# Edits to a minibinder against O-acetyl-ADP-ribose deacetylase

The target is O-acetyl-ADP-ribose deacetylase.

Target sequence: MEIKIQPGDITQVEADAIVNAANSTLLGGGGVDGAIHRVGGPEILAATKELRATVLPDGLPAGQAVATTAGKLPARWVIHTVGPVYSTSEDRSHILASAYRESLKVAADLGATTVAFPAISAGVYGWPMDDAARIAVETVTETLSESEMNITVIFVPFGERATAAFERAVANLEERQ

Starting binder sequence: MTKEELKKEVEKRLKKEGLISPKLEVAKVKILPDGSLAAFATKKPSKDDPKKRRVYVIIPFKYER

Structure prediction before any mutation:
Amino acid sequence: MEIKIQPGDITQVEADAIVNAANSTLLGGGGVDGAIHRVGGPEILAATKELRATVLPDGLPAGQAVATTAGKLPARWVIHTVGPVYSTSEDRSHILASAYRESLKVAADLGATTVAFPAISAGVYGWPMDDAARIAVETVTETLSESEMNITVIFVPFGERATAAFERAVANLEERQ
Amino acid sequence: MTKEELKKEVEKRLKKEGLISPKLEVAKVKILPDGSLAAFATKKPSKDDPKKRRVYVIIPFKYER
Repeated sequence: MEIKIQPGDITQVEADAIVNAANSTLLGGGGVDGAIHRVGGPEILAATKELRATVLPDGLPAGQAVATTAGKLPARWVIHTVGPVYSTSEDRSHILASAYRESLKVAADLGATTVAFPAISAGVYGWPMDDAARIAVETVTETLSESEMNITVIFVPFGERATAAFERAVANLEERQ
Repeated sequence: MTKEELKKEVEKRLKKEGLISPKLEVAKVKILPDGSLAAFATKKPSKDDPKKRRVYVIIPFKYER
């Protein structure tokens, strides 16, 4: 197993699967979600609409993941997952961890060997960036080890703040090993 | 062709082309307005993963391939 950090535009990262930080409707949005739909083209939205019409009529719950075609993205699949909105009154860390864990399980079921992740929940959903990065790195490392998945994970933070947070999270985890 | 026969044929083709892993099965197929097929794949529980887990994959493609 291997973990890499590749800052930048996730829609340009070559991987077997690209993870979308989606909302529960699966019908598009801003940020990474908007970029994925814009660059990937209409087949992705067509696929998520079919999911909504058949198996997910109430949307995709936070902490869960599903896959669709990747359209024109440089990937075979898009894995859509929904992170939790940050709360100071309720610890939702397990739901954020579940978004990463379930995305990796979907990727393994598909046969993906490279998976690119954005920083889930760290934007409009309000998660403090260092905490989001810590949960991401710890959960991915644990999941890959426990499940013996043959997957290389590429974290794709956008911007200097997110990049520094993911670099710190990786460095901190390596010091504890 | 019955619904079950169509699902098996689509599943066989998707596995042959490497579009789904052998661990998945096609649970449903839908013909889209443009004539292409959307396939819905899932994974059943097993000893190694006893909780019911489902992977829902829609792969819009034309069946002619």

All structures and outcomes here are computed predictions, and none is measured.

Trial 1. The binder edits Lys43 to Leu, Val55 to Lys and Tyr56 to Phe give weaker predicted binding than the starting design, which remains the reference. In the reference, binder Lys43 on the second strand forms a salt bridge with target Asp109, which leucine cannot do. In the following binder loop, Tyr56 rests against target Val66, while Val55 has no lasting contact. The variant cannot be placed reliably on the target, and the effects of the edits cannot be separated.

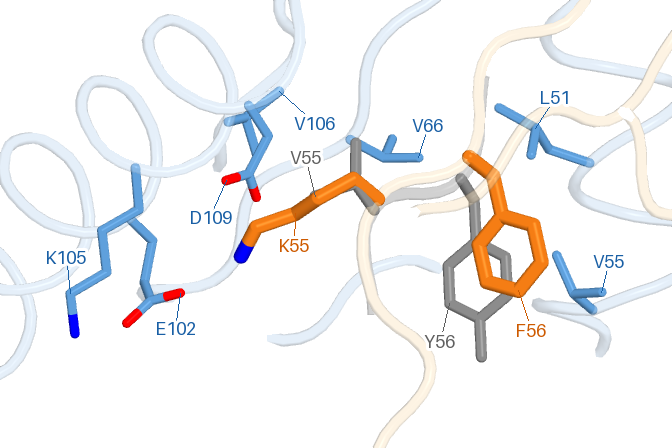
Binder edits Tyr56 to Phe and Val55 to Lys, with old side chains in gray, new ones in orange, and target residues including Val66, Glu102 and Asp109 in blue. Dashes in these pictures mark polar contacts in a single prediction; the text counts only contacts that most of the models share.

Trial 2. With Leu32 to Asn, Lys43 to His and Val57 to Leu, the predicted effect is negative. Binder Leu32, on the first strand, originally lies against target Glu50, and binder Val57, on the third, grazes target Ala67. The new binding geometry is uncertain, but a mostly uncharged histidine is probably a poor partner for target Asp109.

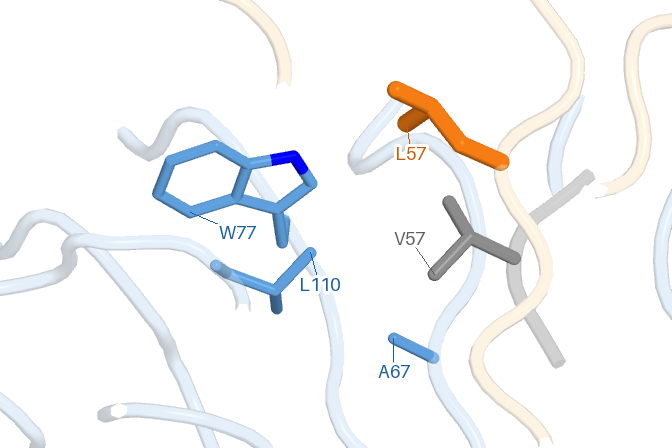
Binder edit Val57 to Leu, with target Ala67, Trp77 and Leu110.

Trial 3. Combining Leu32 to Tyr, Lys43 to His and Ile58 to His weakens predicted binding. The binder's partners for target Glu50 and Asp109 are again replaced, along with third-strand Ile58, which only brushes target Thr68 and Thr69. No dependable arrangement emerges to show which edit matters.

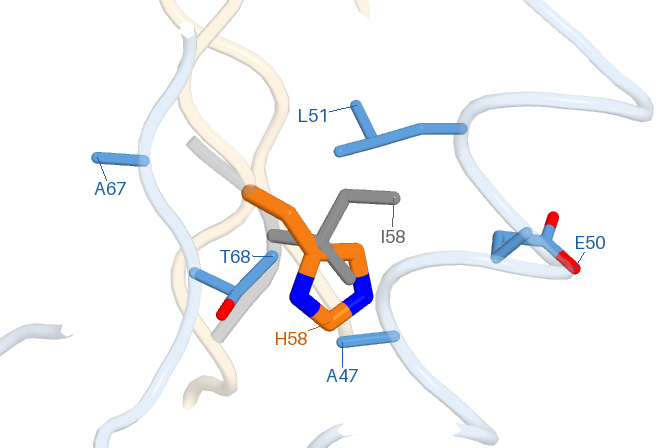
Binder edit Ile58 to His, with target Ala47, Glu50, Leu51, Ala67 and Thr68.

Trial 4. Phe40 to Tyr has a negative predicted effect. Binder Phe40, on the second strand, sits against Glu50 and Thr54 in a target helix. The added hydroxyl may be costly to bury there, although the variant's contacts are too uncertain to confirm this.

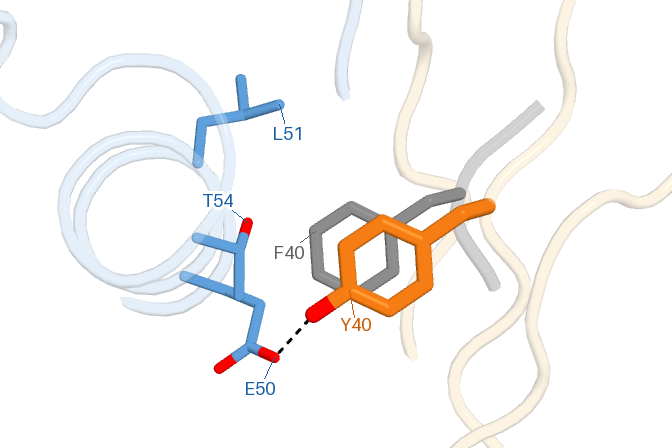
Binder edit Phe40 to Tyr, beside target Glu50, Leu51 and Thr54.

Trial 5. After the edit Lys43 to Arg, predicted binding is weaker. Arginine keeps the positive charge that pairs with target Asp109, yet the binder no longer has a well-defined placement. This suggests that the size or shape of the side chain matters as well as its charge.

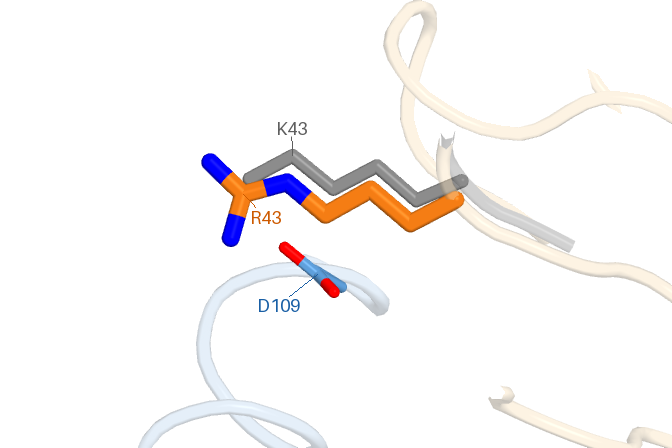
Binder edit Lys43 to Arg, with target Asp109.

Trial 6. Leu19 to Lys leaves predicted binding weaker. Binder Leu19 lies in a loop, in glancing contact with target Arg76 and Trp77. A lysine might be repelled by the arginine, but there is no trustworthy structure of the new complex to support that reading.

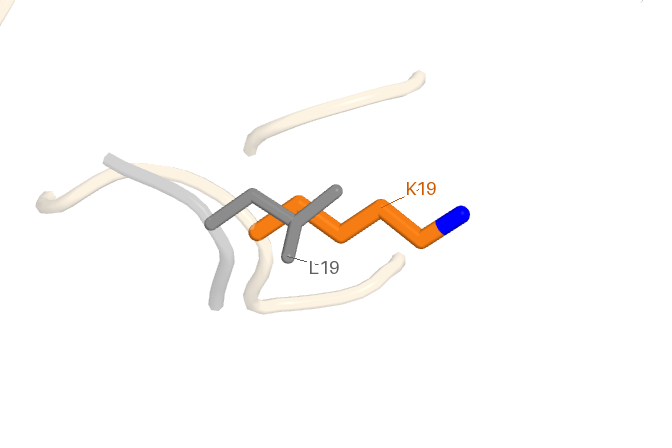
Binder edit Leu19 to Lys, with no target residue near enough to be drawn.

Trial 7. For Val57 to Tyr, the predicted effect is negative. The small, strand-favoring valine lightly touches target Ala67, whereas the contacts of the tyrosine cannot be assigned. An aromatic ring may be too bulky beside this target strand.

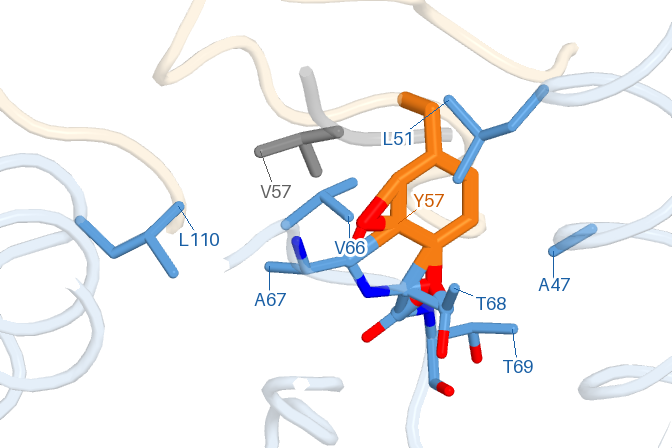
Binder edit Val57 to Tyr, with target residues including Val66, Ala67, Thr68 and Leu110.

Trial 8. Gly18 to Tyr, Val55 to Arg and Tyr56 to Arg together make predicted binding much weaker. All three lie in binder loops. In the reference, the Gly18 backbone hydrogen-bonds to target Arg76, and Tyr56 meets target Val66. The variant has no reliable placement, so lost glycine flexibility and new charges near a nonpolar patch are only possible causes.

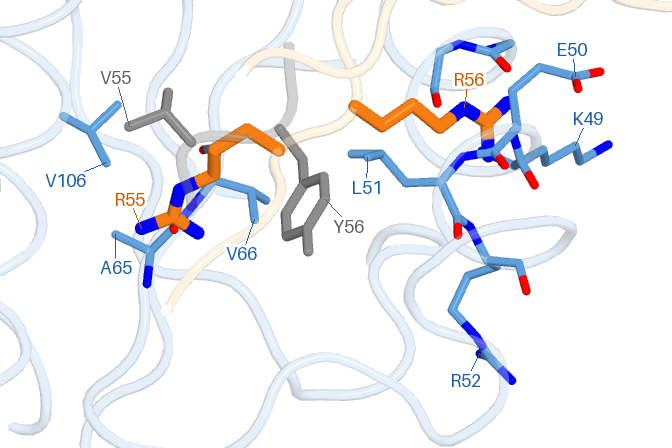
Binder edits Tyr56 to Arg and Val55 to Arg, with the variant overlaid on the reference pose and target residues including Glu50, Leu51 and Val66.

Trial 9. Lys43 to Met is predicted to weaken binding. Methionine is similarly long and flexible but cannot form the salt bridge to target Asp109, and the resulting complex is poorly defined. Taken with the arginine variant, this suggests that both the charge and the shape of lysine count. The starting design is still the reference.

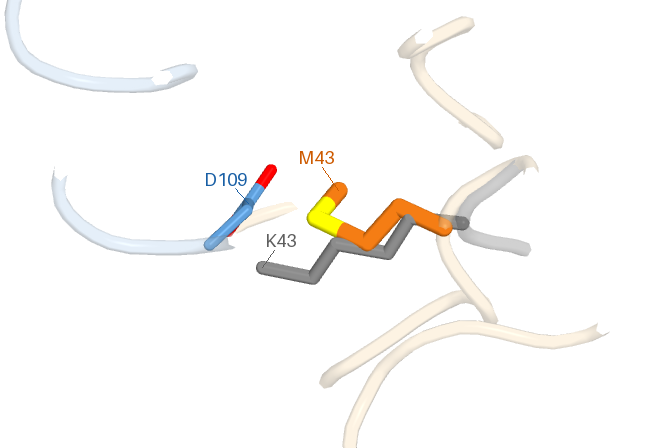
Binder edit Lys43 to Met, next to target Asp109.

Trial 10. With Tyr56 to Ile, Ile58 to Met and Pro60 to Ile, the predicted effect is large and positive. Binder residue 56 trades its contact with target Val66 for a backbone-to-backbone hydrogen bond with target Ala67. Where Ile58 only skimmed the surface, Met58 pairs its backbone with those of target Ala67 and Thr69 and nestles against target Ala47, Glu50 and Leu51. Ile60, replacing a proline with no lasting contact, touches target Ala46 and Ala47 and hydrogen-bonds through its backbone to target Thr69. Binder Phe40 and Val57 also gain packing against target Leu51 and Ala67, respectively. The binder's third strand thus appears to pair with a target strand while covering the neighboring helix. Removing proline, which lacks a backbone NH, may permit this, but no edit is tested alone. This variant becomes the reference.

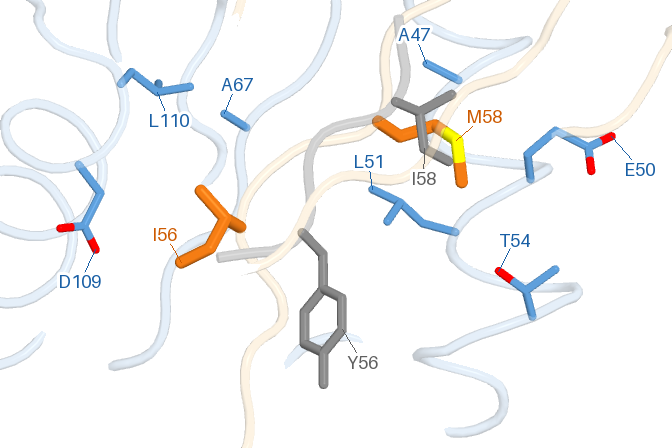
Binder edits Ile58 to Met and Tyr56 to Ile, with target residues including Ala47, Glu50, Leu51 and Ala67.

Trial 11. Gly18 to Tyr, now on its own, gives much weaker predicted binding than the new reference. The tyrosine keeps the backbone hydrogen bond to target Arg76 and adds contact with target Trp77. However, nearby hydrogen bonds disappear, from the backbone of binder Leu19 to target Trp77 and from binder Ser21 to the backbone of target Asp109. Glycine probably allows a loop shape that is worth more than the added packing.

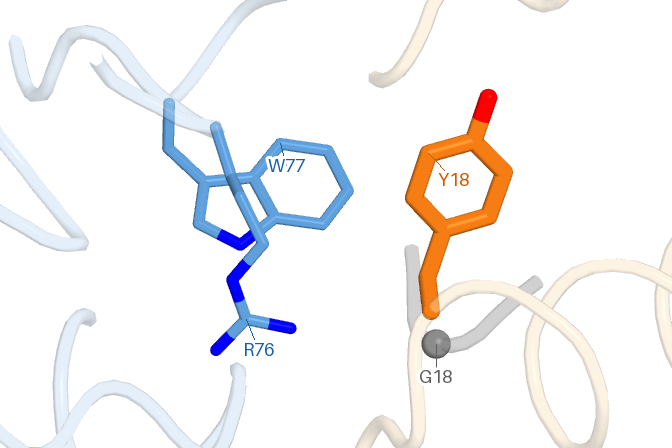
Binder edit Gly18 to Tyr, with target Arg76 and Trp77.

Trial 12. Lys28 to Ile makes predicted binding stronger. On the binder's first strand, the lysine hardly reaches target Thr54, whereas isoleucine settles against it. A branched, nonpolar side chain suits a strand and plausibly fits the methyl group of threonine better. The edit is carried into the reference.

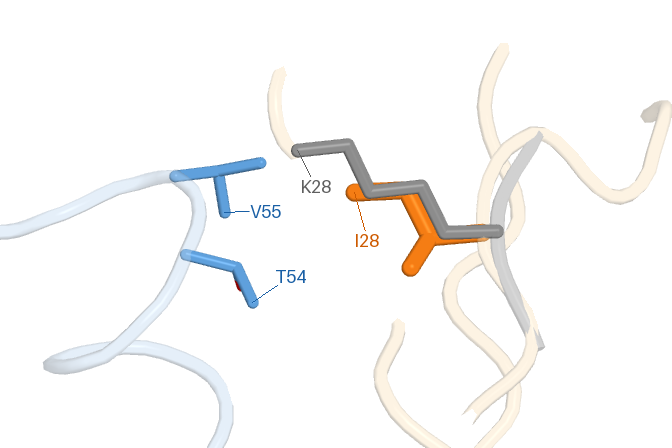
Binder edit Lys28 to Ile, beside target Thr54 and Val55.

Trial 13. The predicted effect of Leu32 to Lys is negative. Leucine's packing against target Glu50 gives way to a salt bridge with the same residue. The ion pair may not repay the lost nonpolar contact and the cost of stripping water from the charges. Leucine is retained.

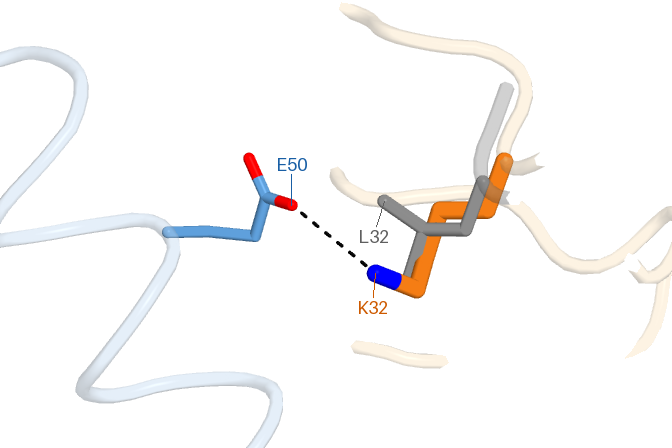
Binder edit Leu32 to Lys, with target Glu50.

Trial 14. Lys3 to Glu leaves predicted binding essentially unchanged. Neither side chain, in the binder's first helix, makes lasting contact with the target. Elsewhere, binder Leu24, Lys30 and Phe40 gain contacts with target Asp109, Thr54 and Glu50, respectively, while binder Lys30 and Ala38 stop packing against target Glu50. These shifts have no evident link to the edit, which is not kept.

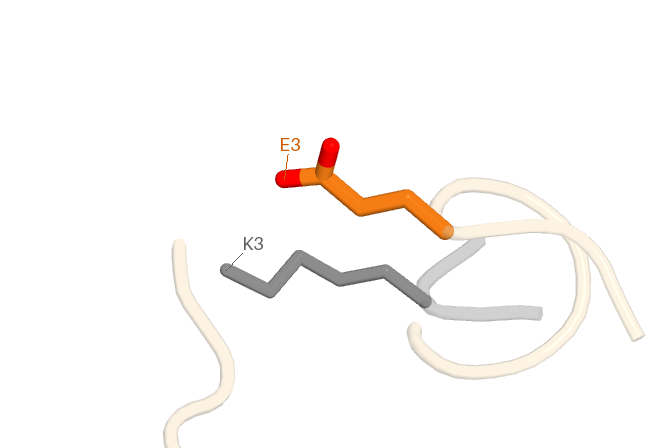
Binder edit Lys3 to Glu, with no target residue close enough to appear.

Trial 15. Under the edits Ser21 to Thr, Ile56 to Tyr and Met58 to Ala, predicted binding is weaker. All three positions keep their hydrogen bonds, and binder Thr21 and Tyr56 add contacts with target Leu110 and Val106, respectively. Binder Ala58 still touches target Leu51 but falls short of Ala47 and Glu50. Binder Phe40 shifts from target Val55 to Glu50 and Thr54, and binder Lys30 exchanges packing against target Glu50 for a hydrogen bond to Thr54. Binder Lys23 loses its packing against target Asp109. The missing bulk of methionine is a likely cause, though it is not isolated. The reference is unchanged.

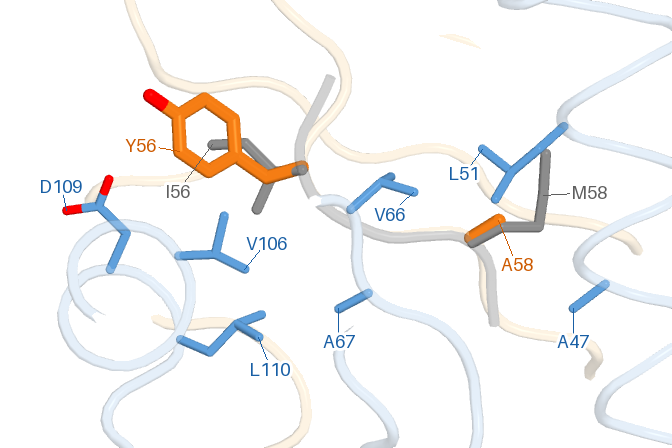
Binder edits Met58 to Ala and Ile56 to Tyr, with target residues including Ala47, Leu51, Val106 and Asp109.

The best design overall is the reference from trial 12, carrying Lys28 to Ile, Tyr56 to Ile, Ile58 to Met and Pro60 to Ile. Its predicted binding is much stronger than that of the starting design, and its interface is modelled with confidence.

Final binder sequence: MTKEELKKEVEKRLKKEGLISPKLEVAIVKILPDGSLAAFATKKPSKDDPKKRRVIVMIIFKYER

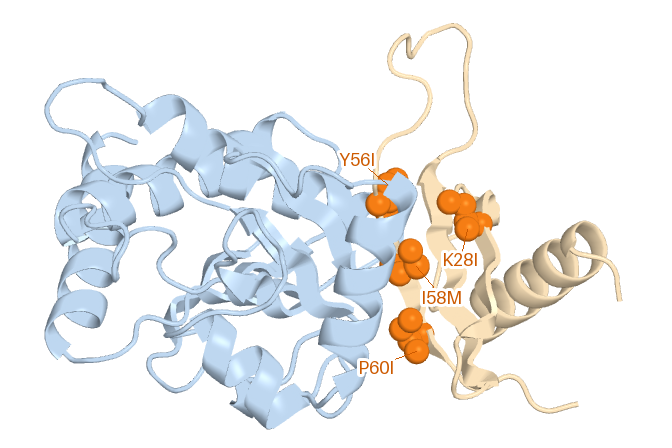
The whole final complex, with the target in pale blue, the binder in pale orange, and side chains that differ from the start as orange spheres.

The predictions favor a binder whose residues 56 to 60 hydrogen-bond through their backbone to target Ala67 and Thr69. Nonpolar side chains suit this stretch: Ile56, a compact Val57, and Met58 and Ile60 reaching the target helix between Ala46 and Leu51. The evidence supports the three edits here as a group. Binder Ile28, Leu32, Ala38 and Phe40 extend the nonpolar cover over target Glu50, Leu51, Thr54 and Val55.

Around this core, the favored design meets acidic target residues with positive charges: binder Lys30 pairs with target Glu50, binder Lys23 and Lys43 with target Asp109, and binder Arg54 with target Glu102 and Asp109. Of these, only position 43 is tested, and in the starting design it prefers lysine even to arginine. The binder loop from 18 to 21 supplies hydrogen bonds to target Arg76, Trp77 and Asp109, and fares much better with glycine than tyrosine at 18.

The predictions argue against bulk at binder position 18, lysine at 32, replacement of Lys43 and, less certainly, a short side chain at 58. In the starting design they also disfavor lysine at 19 and tyrosine at 40 or 57. An extra contact or salt bridge is best avoided when it displaces existing packing or hydrogen bonds.